Designing a minibinder against a gamma carbonic anhydrase family protein

Target sequence: MAIYQYDNLAPNLHPETFIAEDASVIGDVTLEQGVSVWPQAVLRGDNEAIRIGQHSNVQEGAVLHADPGFALTVGQGVTIGHQAMLHGCTIGDGALIGIQAVVLNGAVIGNNCLVGAGAIVTEGKVFPDNSLILGAPAKVVRELTAEAIAGMQRNATEYVAKGQSFKEKLIRIR

Starting binder sequence: SNLLEELFSAQEVREIVQGMEEIVEDLEDHADEMDEDDRAIARQFQATIDEHNAPDEVNFAALRPLFQV

All structures and binding effects described here are model predictions, and none is an experimental finding.

Is E12H/F45I good or bad for binding? Very bad, the model predicts. In the starting binder, our first parent, F45 lies against target L134, K139 and V141, while E12 only grazes target R142 and T145. The variant cannot be placed reliably on the target. Isoleucine may cover that patch less well than a flat ring, though the histidine could share the blame.

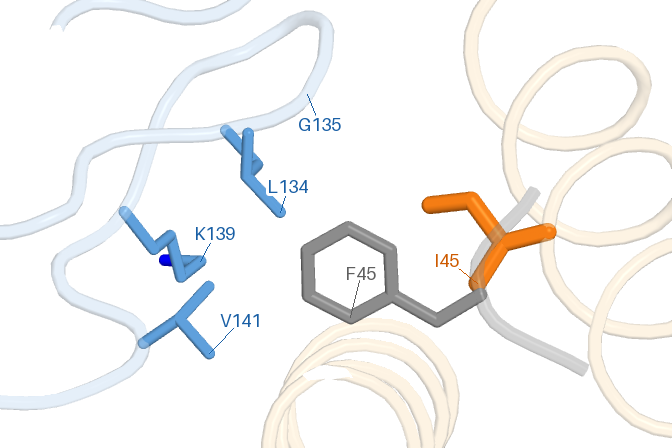
F45I beside target L134, G135, K139 and V141, with the old side chain gray, the new one orange and target residues blue. Each close-up shows one of several predicted models, with close polar atoms joined by dashes; some don't hold up in repeat predictions, and the text doesn't count them.

Should L3M/L7A be considered a gain-of-binding variant? No, it is predicted to lose binding. Binder L7 rests on A148, G151 and M152 of a target helix, and alanine reaches only A148. M3 keeps the old leucine's contact with target L96 and extends to G151 and M152, apparently without making up the loss. Binder E12 also comes near target E147, a like charge.

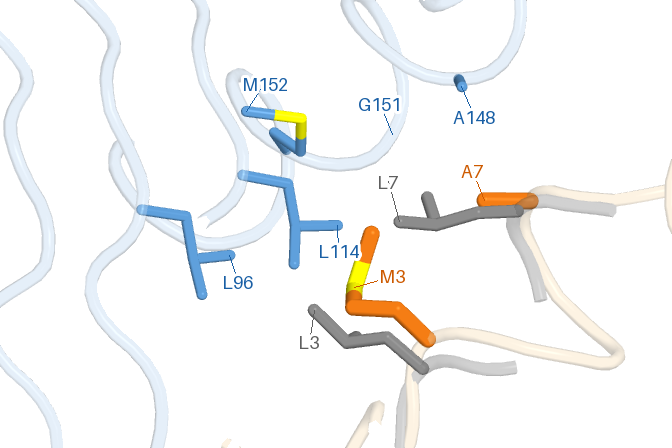
L3M and L7A with target L96, A148, G151 and M152.

Is binding lower or higher after F45Y/P65N? Neither; the prediction is essentially the same. Binder Y45 keeps the ring against target L134 and V141, gives up K139 and hydrogen bonds to the backbone of L134, which may be an even trade. Binder position 65 just brushes target A117 with either residue. The parent stays.

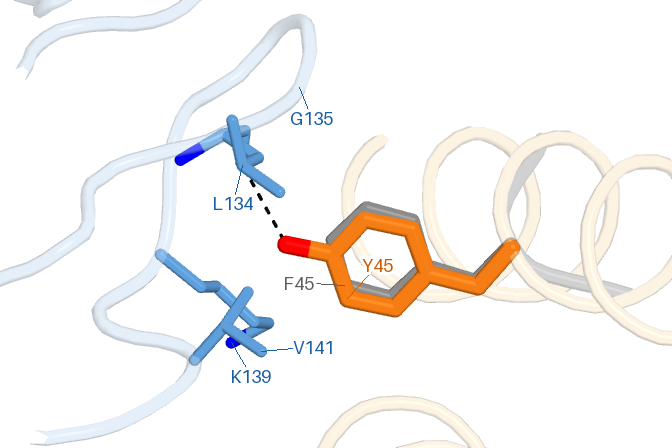
F45Y among target L134, G135, K139 and V141.

Is D37F/Q44Y good or bad for binding? Bad, by a large predicted margin. Binder D37 sits against target P137, and Q44 hydrogen bonds to the backbone of target A136 in the same loop. With aromatic rings at both positions, the model finds no dependable binding arrangement. Bulk may be hard to fit here, or the polar groups may be missed.

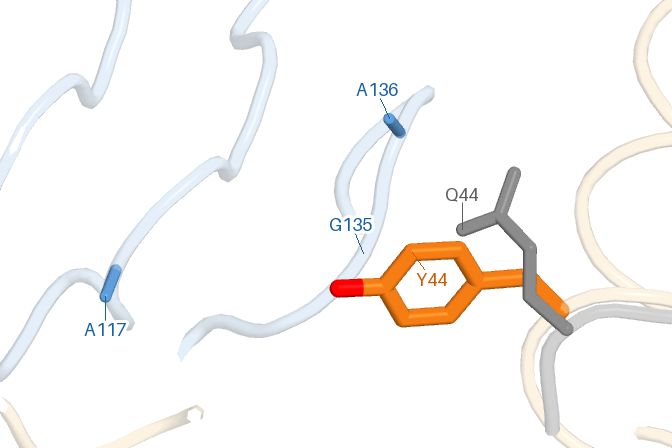
Q44Y near target A117, G135 and A136.

Does I16M/G19K gain binding? No, the model expects a loss. Binder M16 touches target L132 and R142 just as isoleucine did. K19 presses on target V141, which glycine hardly reached, and binder E12 gains a backbone hydrogen bond with R142. However, binder I23 loses V141 and F45 loses target K139, suggesting that the added side chain disturbs the neighboring packing.

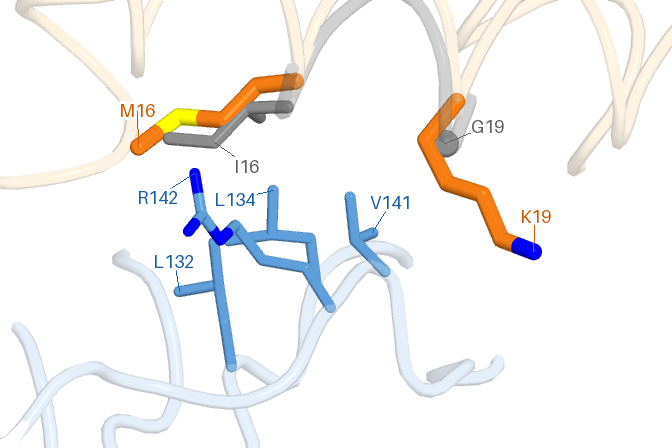
I16M and G19K with target L132, L134, V141 and R142.

Is binding lower or higher after L7F/D37V? Much lower, by prediction. The parent has L7 on the target helix around G151 and D37 against target P137, whereas the variant has no trustworthy placement. A rigid ring may fit that helix poorly, but this variant also removes D37, so the cause remains open.

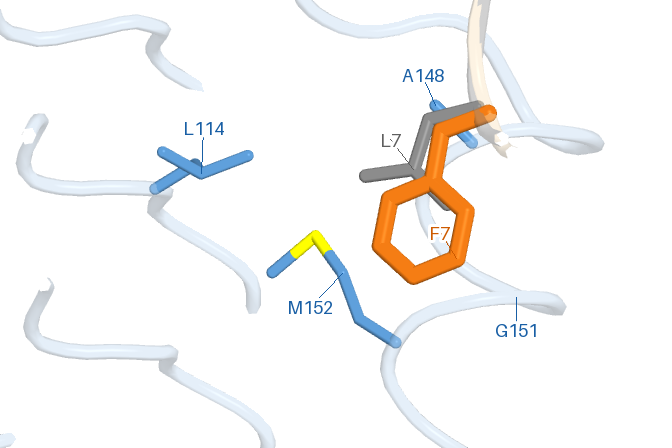
L7F facing target L114, A148, G151 and M152.

Is F8K/E12A good or bad for binding? The prediction is very bad. Binder F8 lies on target L144 and A148, while E12 lightly touches R142 and T145. After the replacements, the model cannot settle on a complex. Putting a charge on that nonpolar patch is a plausible cause, although losing the glutamate may matter too.

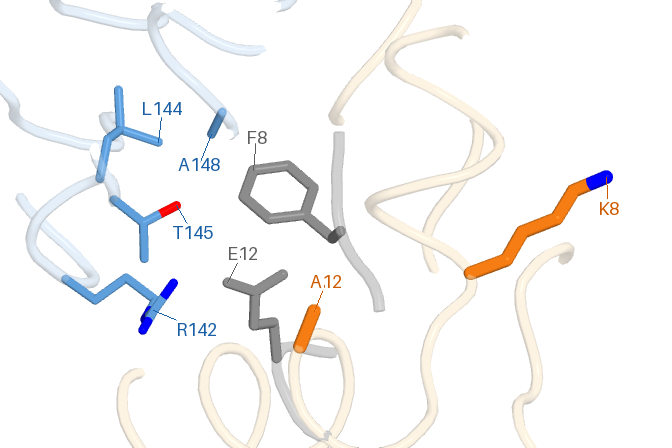
F8K and E12A near target R142, L144, T145 and A148, with the variant laid onto the parent's pose.

Should L7T/P65V count as a gain-of-binding variant? No, its computed binding falls. Like alanine, binder T7 retains target A148 but lets go of G151 and M152, while position 65 remains marginal. Binder L3 and F8 pick up target L114, and M20 picks up V141, but F45 loses target K139 and Q68 loses its backbone hydrogen bond to I99. Short side chains at position 7 seem to leave the target helix poorly covered.

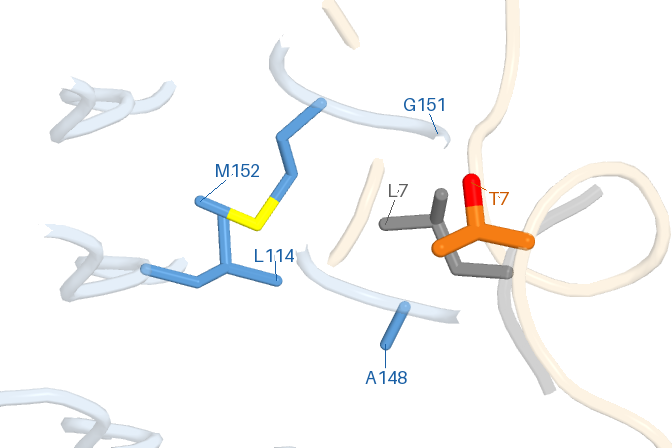
L7T beside target L114, A148, G151 and M152.

Is binding lower or higher after I23W/L66F? It is predicted to be far lower. Binder I23 contacts target K139 and V141, while L66 leans on target L134 and makes a backbone hydrogen bond with A117. The variant has no credible docked position. Either larger ring could crowd the target's strands and hold the binder away.

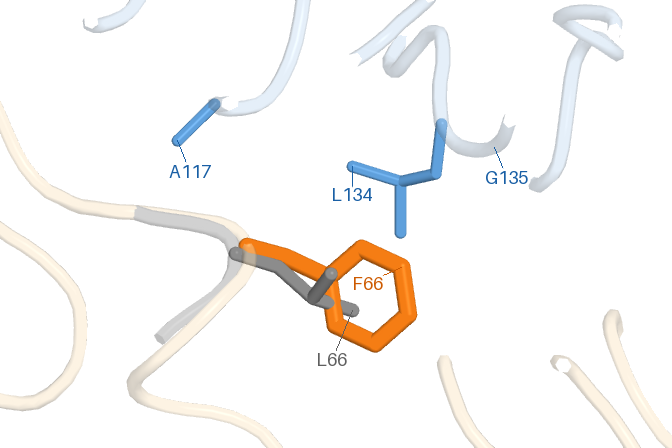
L66F with target A117, L134 and G135.

Is I23V/V58P good or bad for binding? Good, according to the model. The smaller binder V23 keeps target K139 and releases V141, which binder M20 now contacts. Binder V69 loosens from target L96. Position 58 lies in a binder loop with no lasting target contact before or after, so proline might help by stiffening that loop. The credit cannot be divided, and both replacements pass into the new parent.

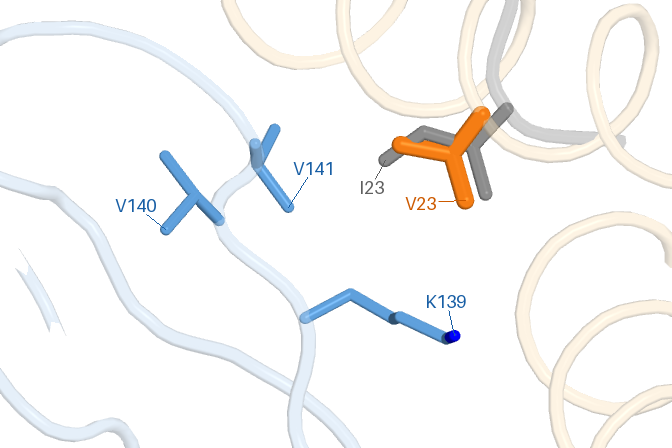
I23V next to target K139, V140 and V141.

Does E15D/V23A gain binding? No, it loses binding in the model. Binder E15 forms a salt bridge with target R142, but aspartate, one carbon shorter, scarcely reaches the arginine. Binder A23 likewise falls out of contact with target K139. Both side chains appear too short for their partners.

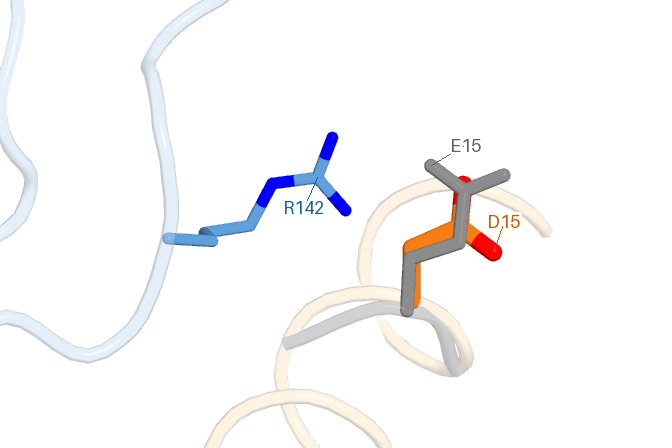
E15D beside target R142.

Is binding lower or higher after E15K/V23E? Lower, the model predicts. Binder K15 still lies against target R142, but a like charge has replaced the salt bridge. Binder E23 touches target K139, as valine did, without forming a salt bridge of its own. Binder F8 adds a contact with target A148, yet the lost charge pair probably matters more.

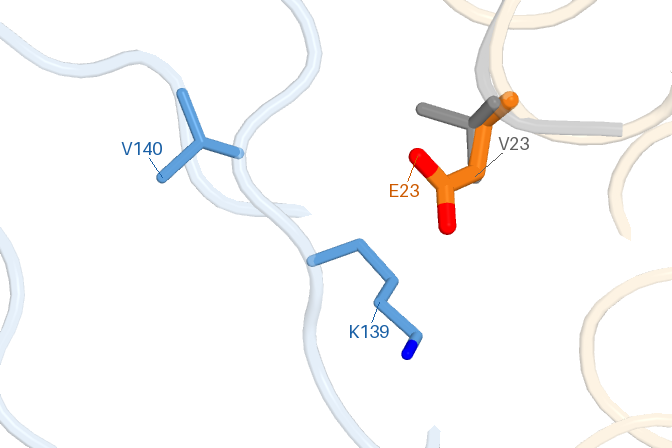
V23E near target K139 and V140.

Is L7Y/D37N good or bad for binding? Very bad, as modelled. Binder Y7 holds only target G151, losing A148 and M152, while N37 stays against target P137. Binder L3, F8 and V69 gain nonpolar contacts, and V23 loses target K139. Leucine seems to fit the target helix better than a ring does, although both aromatic replacements at position 7 also came with the loss of D37.

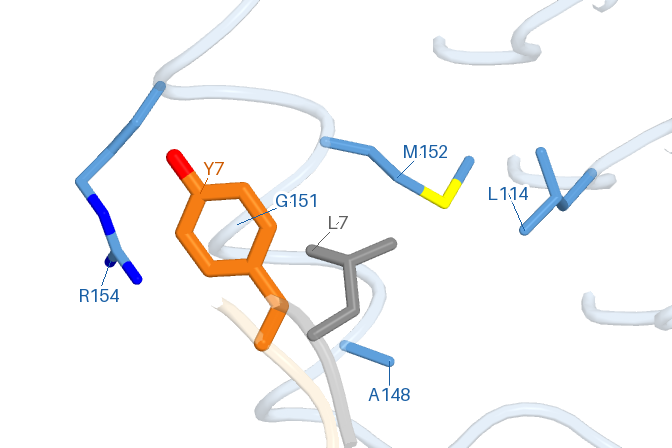
L7Y with target A148, G151, M152 and R154.

Should Q44M/V69F be considered a gain-of-binding variant? No, predicted binding drops. Binder M44 rests on target G135, but its side chain cannot make glutamine's hydrogen bond to the A136 backbone. At the binder's C terminus, V69 only skims target H82, L96 and I99, whereas F69 settles against L96 and N155. The extra nonpolar contact may not repay the lost bond, or may itself be unwelcome.

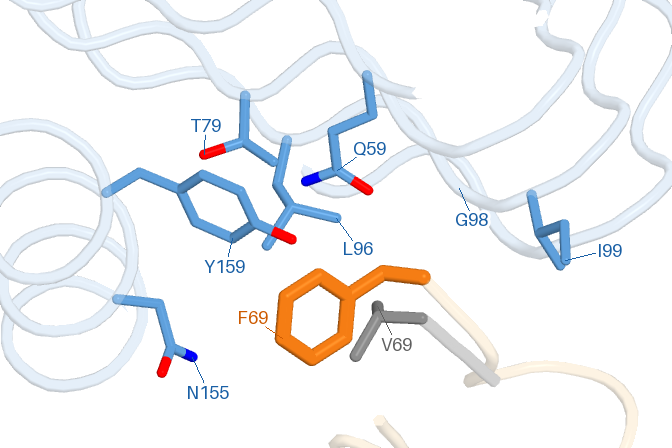
V69F among target L96, I99, N155 and Y159.

Is binding lower or higher after I41V/V69A? Higher, by prediction. Binder V41 keeps target P137 and K139 while releasing G135, and A69 only brushes target H82 and I99. Binder F8 gains target A148. Smaller side chains may let the rest of the binder seat more comfortably, though neither replacement is tested alone. Both are carried into the new parent.

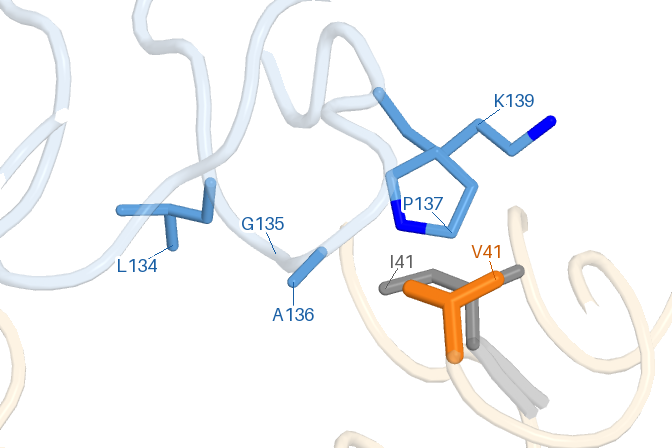
I41V beside target G135, P137 and K139.

Is E28L/A69V good or bad for binding? Bad, in the prediction. Restoring valine brings binder position 69 against target L96, while position 28 has no persistent target contact with either residue. The contacts alone do not explain the loss. It fits a preference for a small final residue, but E28L could also affect the binder's own helix.

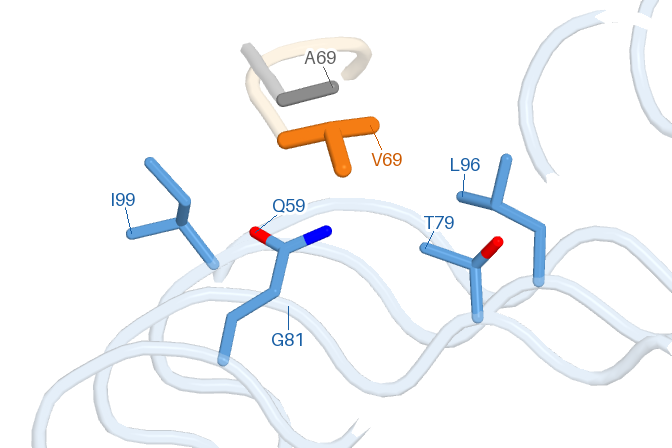
A69V with target T79, L96 and I99.

Does G19L/A69L gain binding? No, the model expects a large loss. Binder L19 presses on target V141 and R142, and L69 on target T79 and L96. Meanwhile, binder F8 loses target A148, and E12 loses a hydrogen bond that it makes to T145 in the parent. As with G19K, new contacts come at the expense of existing ones, suggesting that the added bulk shifts the binder.

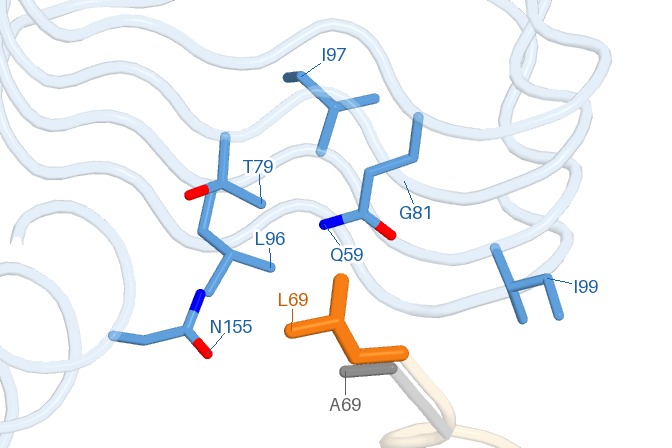
A69L near target T79, L96, I99 and N155.

Is binding lower or higher after V41I/P58V? Much lower, as computed. Binder I41 regains target G135 and keeps K139 but leaves P137. Binder F45 loses G135, and the parent's salt bridge between binder D38 and target K139 disappears. Position 58 still stays clear of the target. Isoleucine may crowd the target loop, and losing proline may loosen the binder. Together, the reversals suggest that at least one of V41 and P58 matters.

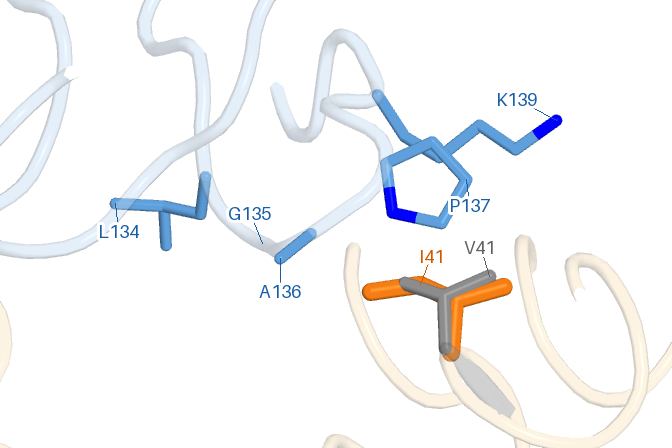
V41I with target G135, A136, P137 and K139.

The best design overall is therefore the last parent, which carries I23V/I41V/V58P/V69A. It has a confidently modelled interface and is predicted to bind far better than the starting binder.

Final binder sequence: SNLLEELFSAQEVREIVQGMEEVVEDLEDHADEMDEDDRAVARQFQATIDEHNAPDEPNFAALRPLFQA

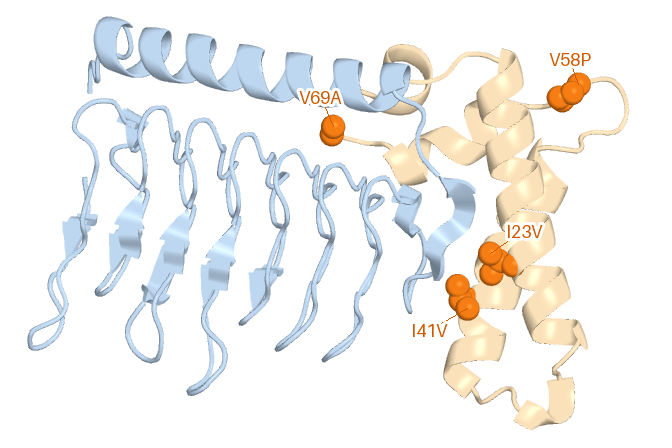
The whole final complex, with the target pale blue, the binder pale orange and the side chains that differ from the start as orange spheres.

What does this target want from a binder? The predictions favor close nonpolar packing with little spare bulk, though paired replacements leave each position's share uncertain. They favor leucine at binder position 7 against target G151 and M152, and phenylalanine at 8 against L144 and A148. An aromatic ring at 45, phenylalanine or tyrosine, suits target L134 and V141. Binder I16, M20, L66 and F67 complete the cover over the target's strands, while L3 and Q68 rest on target L96 and I99.

Among polar contacts, the predictions favor a glutamate at binder position 15, long enough to pair with target R142, and a glutamine at 44 to bond with the A136 backbone. The final model also pairs binder D38 with target K139 and binder E12 with target T145. Binder D37, beside target P137, is best kept, since every variant that replaced it fared much worse.

Elsewhere, the predictions favor modest size in the binder: glycine at 19, valine at 23 and 41, and alanine at 69, along with proline in the loop at 58. They argue against shortening or enlarging L7, putting a charge at 8, shortening or reversing the charge at 15, and adding bulk at 19, 23, 66 or 69 simply to touch more of the target.